A site built largely from β-strands poses a double chemical problem: a binder must satisfy exposed backbone amides and carbonyls while fitting its side chains among polar and nonpolar neighbours. The target here, a spore coat protein U (SCPU) domain-containing protein from Aureimonas, offered such a site to a 66-residue minibinder. All structures and outcomes were computed, and none was tested by experiment.

Target sequence: MVRLKHALFVIVGLGSVLPQDADAGTATVTFTGTVATSCSVNVVNGTGTLTTNGALNNLSSKNPGGSPAKVDITTTGGVRVSLDAVSSATTPASDTTTTAWNPTYSMSGAQTVTETGVSTLMTGAGTRNVDINLTGTKSGGDSFIDGNYAATVTVRCE

Starting binder sequence: SEEEEDEELLKGIDPTTARTMRYLLKQADSEKQRESLQDMLREMKEHDDEARVLFVLAHQKKLAEQ

Predicted complex (target, then binder):
């Protein structure tokens, strides 16, 4: 018993002197840098056009005869693209009913984004070609009327 | 003048949008609509990391007839 314990102490003592975290003969040189995130929104066509459906309860740039607005977004990546809720719209004075505005976008180029109304992460550098669409909806039997309609959509790159 | 104020707001706006807004300002059917259009123009200026785009009703003959 005692003789075995003395031998074990010696063996354990030698094991404890082994290097535990040494990478002897090496040096690590670390280079760090960050690319500053950046985003540029360039308007290619700042005006989309809306047309009505047959029931006159839908105005959309996606209806026949309508057209999207177009922007190019150039970024270093790591930013999000989003559309604000429509806060600036005007209707004919005699149109007193509520319109629900729903803006959407799609992208091609450096990243493909299927049409969406929600924020999207730009996963890499490059330029995206963005189509922006807008749909206005009347509900409850309300209709669009003769006159001028206009609305703005804000695209952000954060 | 009113036209001079409108032209000042239109400076720096892309030509297609400027032409459209000039038309809408002349055709505004109320002071509320005119003020709304002017506010839209003020908001379109001066940001590199955002843009505002305009959507307007295509003022065409009824689609159902064509």
């Amino acid at each position: 018993m005692v003789r075995l314990k003395h031998a074990l102490f010696v063996i354990v003592g030698l094991g404890s002197v082994l290097p535990q975290d040494a990478d002897a003969g090496t040096a690590t040189v670390t280079f760090t840098g960050t690319v500053a995130t950046s985003c540029s929104v360039n308007v290619v066509n700042g005006t989309g056009t809306l047309t009505t459906n047959g029931a006159l309860n839908n105005l959309s740039s996606k209806n026949p005869g309508g057209s999207p607005a177009k922007v190019d977004i150039t970024t270093t990546g790591g930013v999000r693209v989003s559309l604000d809720a429509v806060s600036s719209a005007t209707t004919p004075a005699s149109d007193t009913t509520t319109t629900a505005w729903n803006p959407t976008y799609s992208m091609s180029g450096a990243q493909t984004v299927t049409e969406t109304g929600v924020s999207t992460l730009m996963t890499g550098a490059g330029t995206r070609n963005v189509d922006i669409n807008l749909t206005g909806t009347k509900s409850g039997g309300d209709s669009f009327i003769d006159g001028n309609y206009a609305a703005t959509v804000t695209v952000r790159c954060e | 003048s009113e036209e001079e104020e409108d032209e000042e707001l239109l400076k720096g706006i892309d030509p297609t949008t400027a032409r459209t807004m000039r038309y809408l300002l002349k055709q505004a059917d109320s002071e509320k609509q005119r003020e709304s259009l002017q506010d839209m123009l003020r908001e379109m200026k001066e940001h590199d990391d955002e843009a505002r785009v305009l959507f307007v009703l295509a003022h065409q003959k009824k689609l159902a007839e064509q």

In the starting model, binder residues Arg52 to Leu57 formed a strand between two target segments, Gly46 to Leu50 and Tyr149 to Val155, while the binder's second and third helices lay against the adjoining surface. Each candidate was made from, and compared with, the best design so far, called the working design.

Phe55→Arg, in the binder strand, brought a large predicted loss. The phenylalanine had nestled among target residues including Leu50, Ala69, Ile132, Leu134 and Val153, whereas the arginine variant could not be placed reliably. A charged group was probably too costly to bury in so nonpolar a pocket.

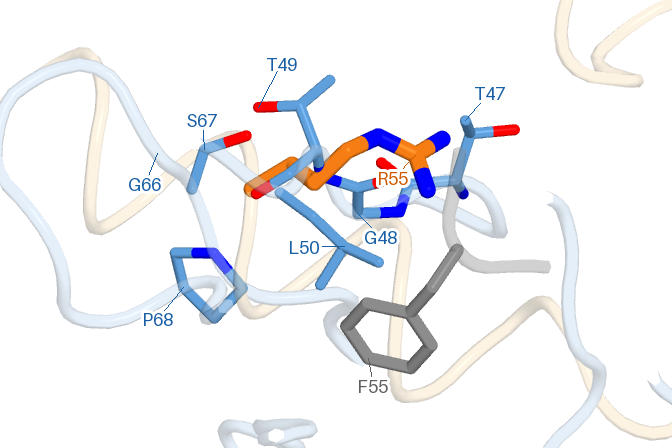
Phe55→Arg laid onto the earlier pose near target Gly48 and Leu50, with the old side chain gray, the new one orange and target residues blue. Throughout, dashed lines are the polar contacts of just the one model drawn; the text counts only contacts that most of the models share.

Leu54→Ser, one position earlier, also ranked far worse. Leucine had formed backbone hydrogen bonds with target Gly46 and Gly48, and no dependable complex emerged with serine. Since serine has the same backbone groups, those contacts alone did not explain the loss.

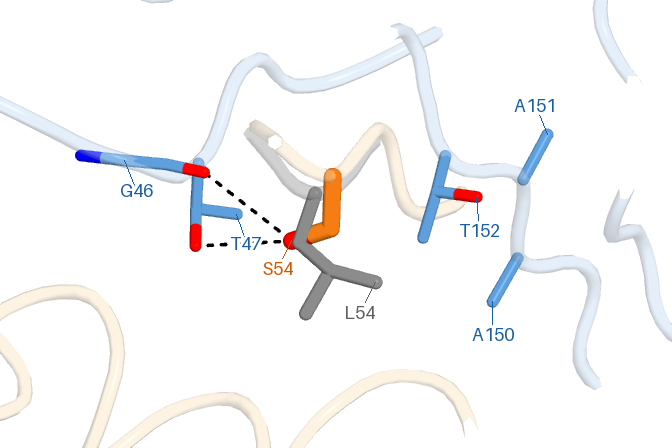
Leu54→Ser beside target Gly46, Thr47 and Ala150 to Thr152.

In the second helix, Leu24→Phe left the ranking essentially unchanged and was not kept. Either side chain rested against target Asn148, which gained a hydrogen bond from the backbone of binder Gln27. The ring seemed to be tolerated without offering an advantage.

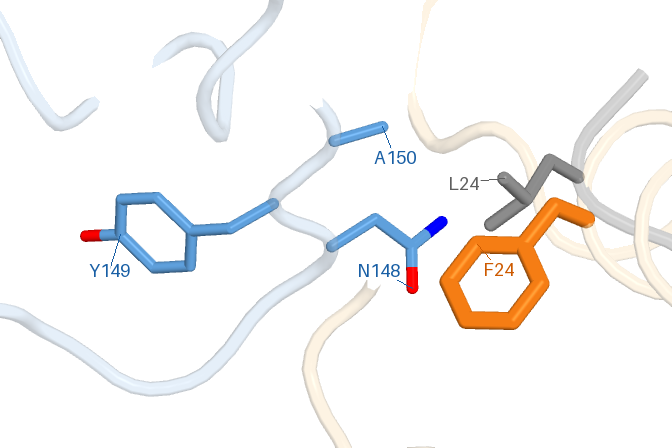
Leu24→Phe beside target Asn148, Tyr149 and Ala150.

The Phe55→Gln candidate ranked far worse. With the ring gone from its pocket, the binder's position became uncertain. Glutamine is neutral, which suggested that the pocket needed nonpolar bulk as well as an absence of charge.

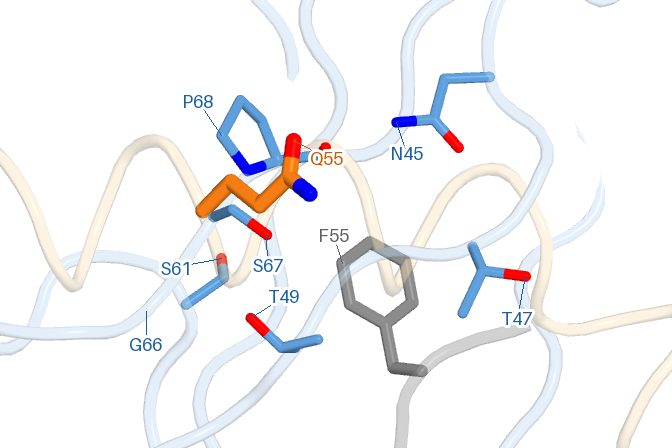
Phe55→Gln laid onto the earlier pose near target Thr47, Thr49 and Ser61.

Val53→Gln produced another large predicted loss. This strand valine had contacted target Gly46, Ala69, Ile132 and Val153, sharing part of the surface used by binder Phe55. The variant had no trustworthy placement, plausibly because a longer, polar side chain fitted that surface poorly.

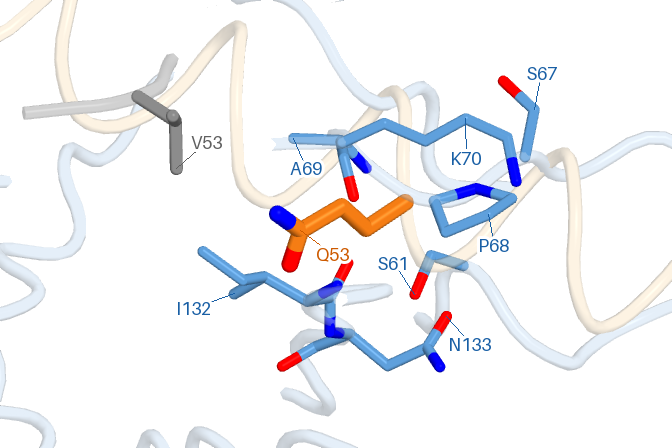
Val53→Gln laid onto the earlier pose near target Ala69 and Ile132.

Together, Phe55→Tyr and His59→Met ranked far worse. The histidine, in the loop after the strand, had only grazed target Gly147 and Asn148, and the new contacts could not be assigned. A hydroxyl added to the pocket-filling ring was a likely burden, but this candidate could not separate the two substitutions.

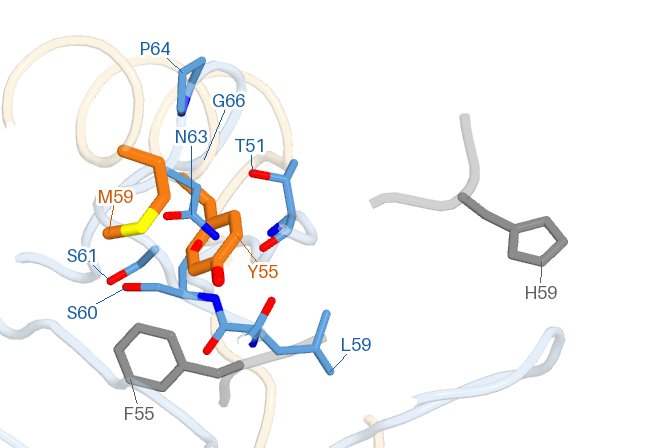
Phe55→Tyr and His59→Met laid onto the earlier pose near target Leu59, Ser60 and Ser61.

Asp49→Arg, in the loop before the strand, made no appreciable difference and was set aside. Arginine kept the backbone pairing with target Cys157, hydrogen-bonded to the backbone of target Thr37 and touched Ser38. Elsewhere some contacts formed and others lapsed, so the changes may have offset one another.

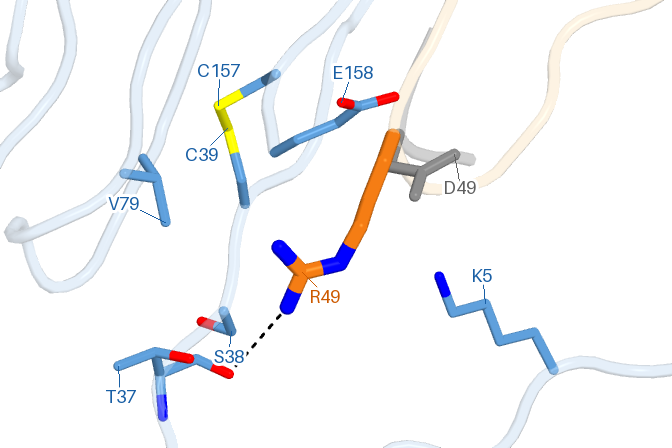
Asp49→Arg beside target Thr37, Ser38 and Cys157.

Leu54→His gave a predicted loss. The model no longer settled on an arrangement in which the pairing with target Gly46 and Gly48 could be assessed. Like serine, histidine is more polar than leucine, hinting that a nonpolar side chain helped to support the strand.

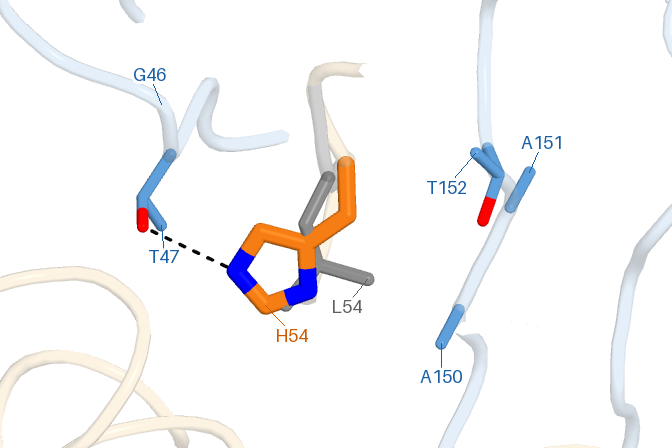
Leu54→His beside target Gly46, Thr47 and Ala151.

Leu54→Thr likewise ranked worse, leaving the starting sequence as the working design. Its contacts were again unresolved, although threonine generally suits β-strands. Threonine and histidine both cost less than serine, perhaps because they retained more of leucine's bulk.

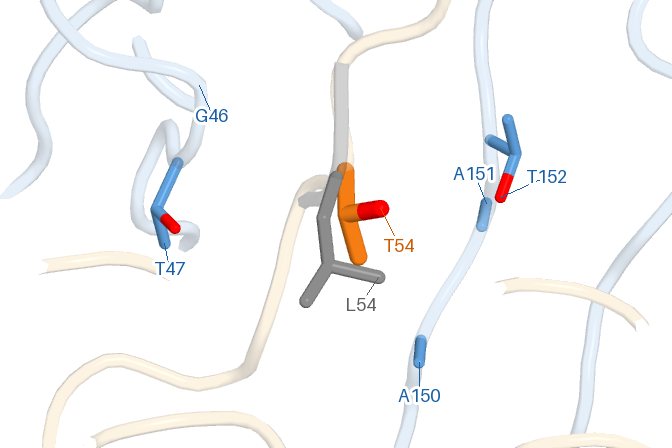
Leu54→Thr beside target Gly46, Thr47 and Thr152.

Gln27→Asn, in the second helix, yielded a predicted gain and entered the working design. Glutamine had scarcely reached target Asn148, whereas the asparagine residue hydrogen-bonded to it through its own backbone. Binder Gln60 also engaged Asn148, and binder Leu57 met target Leu59 while losing its backbone bond to target Tyr149. The shorter side chain may have acted indirectly, by letting this region settle differently.

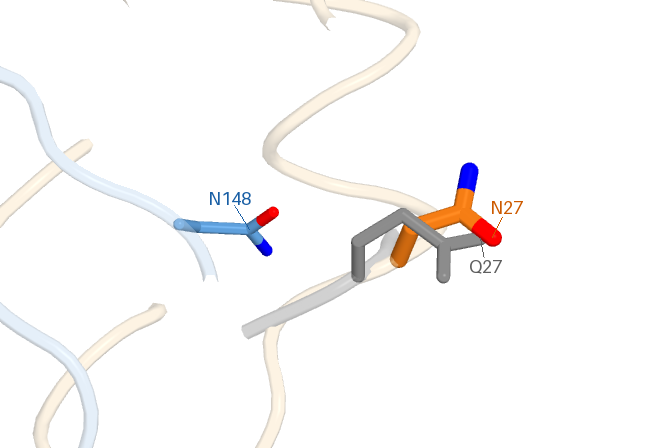
Gln27→Asn beside target Asn148.

The candidate combining Thr17→Ile and Ala58→Tyr ranked better, and both were carried forward. In the second helix, threonine's hydrogen bonds to target Gly46 and Thr47 gave way to isoleucine resting on Gly46. After the strand, tyrosine lost alanine's backbone bond to target Leu50 and only brushed Gly147 and Asn148. Binder Leu57 regained its pairing with target Tyr149 and binder His59 bonded to target Asp146, while binder Asn27, Asp48 and Asp49 lost backbone bonds. Neither substitution could be credited alone.

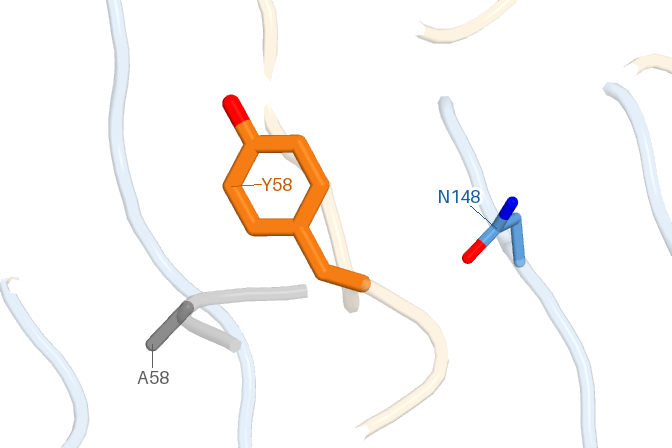
Ala58→Tyr near target Asn148, with the old binder laid onto the new pose.

A predicted loss followed Ala51→Trp, just before the strand. Tryptophan preserved alanine's contact with target Val41 and backbone bond to Val155, and also reached Val43. However, binder Asp29 and Leu37 lost their packing against target Pro92 and Thr90, respectively. Accommodating the large ring may have disturbed the fit elsewhere.

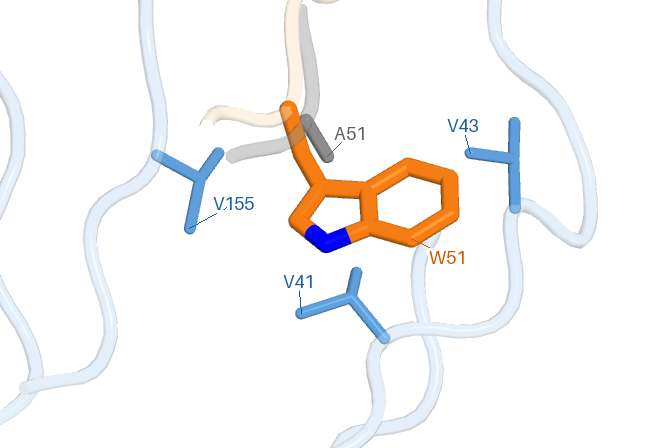
Ala51→Trp beside target Val41, Val43 and Val155.

Arg52→His, at the start of the strand, ranked far worse. Arginine had both lain against target Thr154 and hydrogen-bonded to it, while the histidine variant could not be positioned with confidence. The shorter, stiffer side chain probably could not supply the same reach.

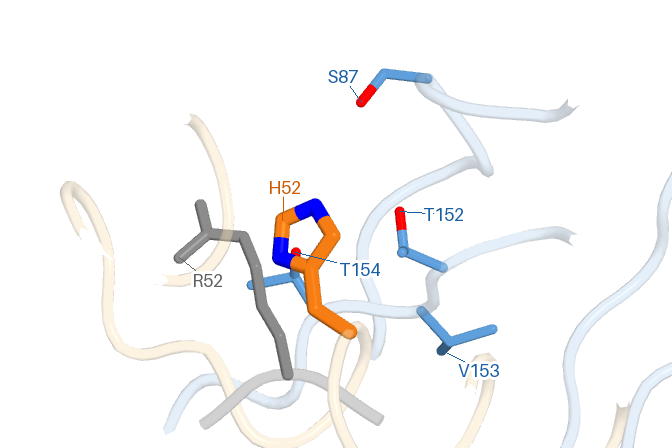
Arg52→His laid onto the earlier pose near target Thr152 and Thr154.

His59→Asp brought a predicted gain and was retained. This loop residue gave up its contacts with target Asp146 and settled against Gly147, keeping its backbone bond to Asn148. In the helices, binder Thr20 and Ser36 gained hydrogen bonds to target Thr47 and Thr90, respectively, although other contacts lapsed. An acid near target Asp146 offered no obvious benefit, so the gain may have come from this wider adjustment.

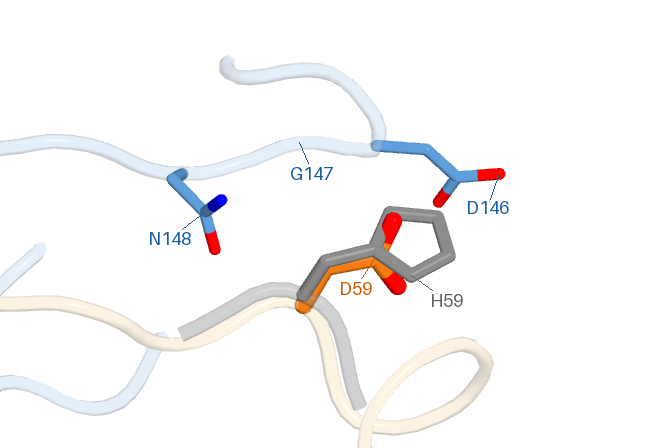
His59→Asp beside target Asp146, Gly147 and Asn148.

Phe55→Tyr, now made alone, ranked far worse. Tyrosine kept the backbone bond to target Ala151 and still touched Gly48 and Leu134, but lost the rest of the pocket, including Leu50, Ile132 and Val153. As with arginine and glutamine, polarity was the likely obstacle, here perhaps compounded by the space the hydroxyl required.

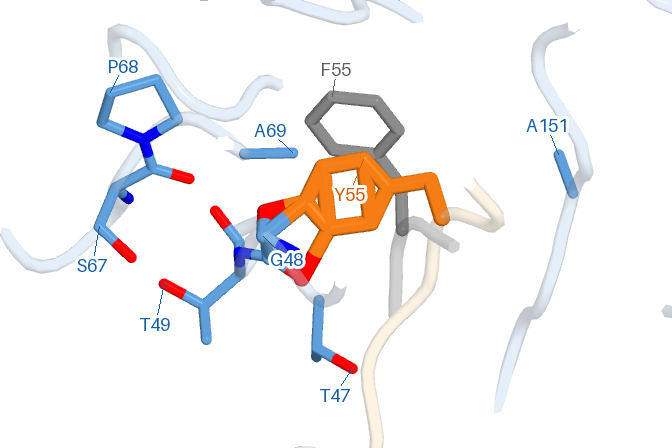
Phe55→Tyr beside target Gly48, Ala69 and Ala151.

Thr20→Ser, in the second helix, ranked better and was adopted. Serine touched and hydrogen-bonded to target Thr47 as threonine had, and binder Val56 now reached that residue too. Removing a methyl group may have allowed helix and strand to close around it.

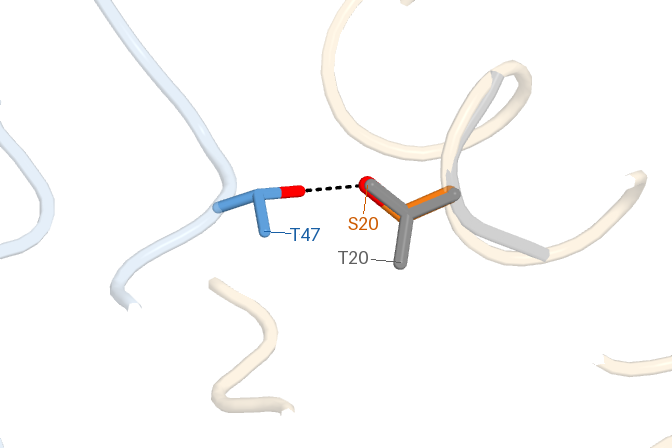
Thr20→Ser beside target Thr47.

The best design overall carried Thr17→Ile, Thr20→Ser, Gln27→Asn, Ala58→Tyr and His59→Asp. It ranked far better than the start and had a confidently predicted interface.

Final binder sequence: SEEEEDEELLKGIDPTIARSMRYLLKNADSEKQRESLQDMLREMKEHDDEARVLFVLYDQKKLAEQ

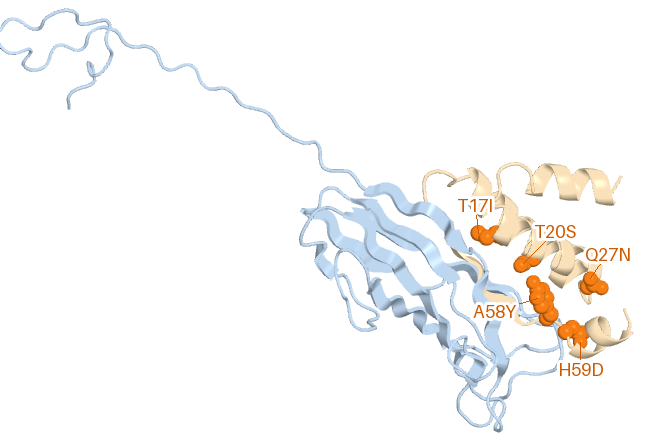
The whole final complex, with the target pale blue, the binder pale orange and side chains that differ from the start as orange spheres.

For this target, the predictions favored a binder strand paired through its backbone on both edges, with Val53 and Phe55 filling the nonpolar pocket around target Ala69 and Ile132. They also favored binder Leu54 over the polar alternatives tried, and the long, hydrogen-bonding Arg52 against target Thr154. The gains came from substitutions outside the strand, including compact polar residues at binder position 20, beside target Thr47, and at positions 27 and 59, beside target Asn148. The changes to avoid were polar side chains at binder positions 53 to 55, even a single hydroxyl on the ring of Phe55, along with histidine at 52 and the bulk of tryptophan at 51.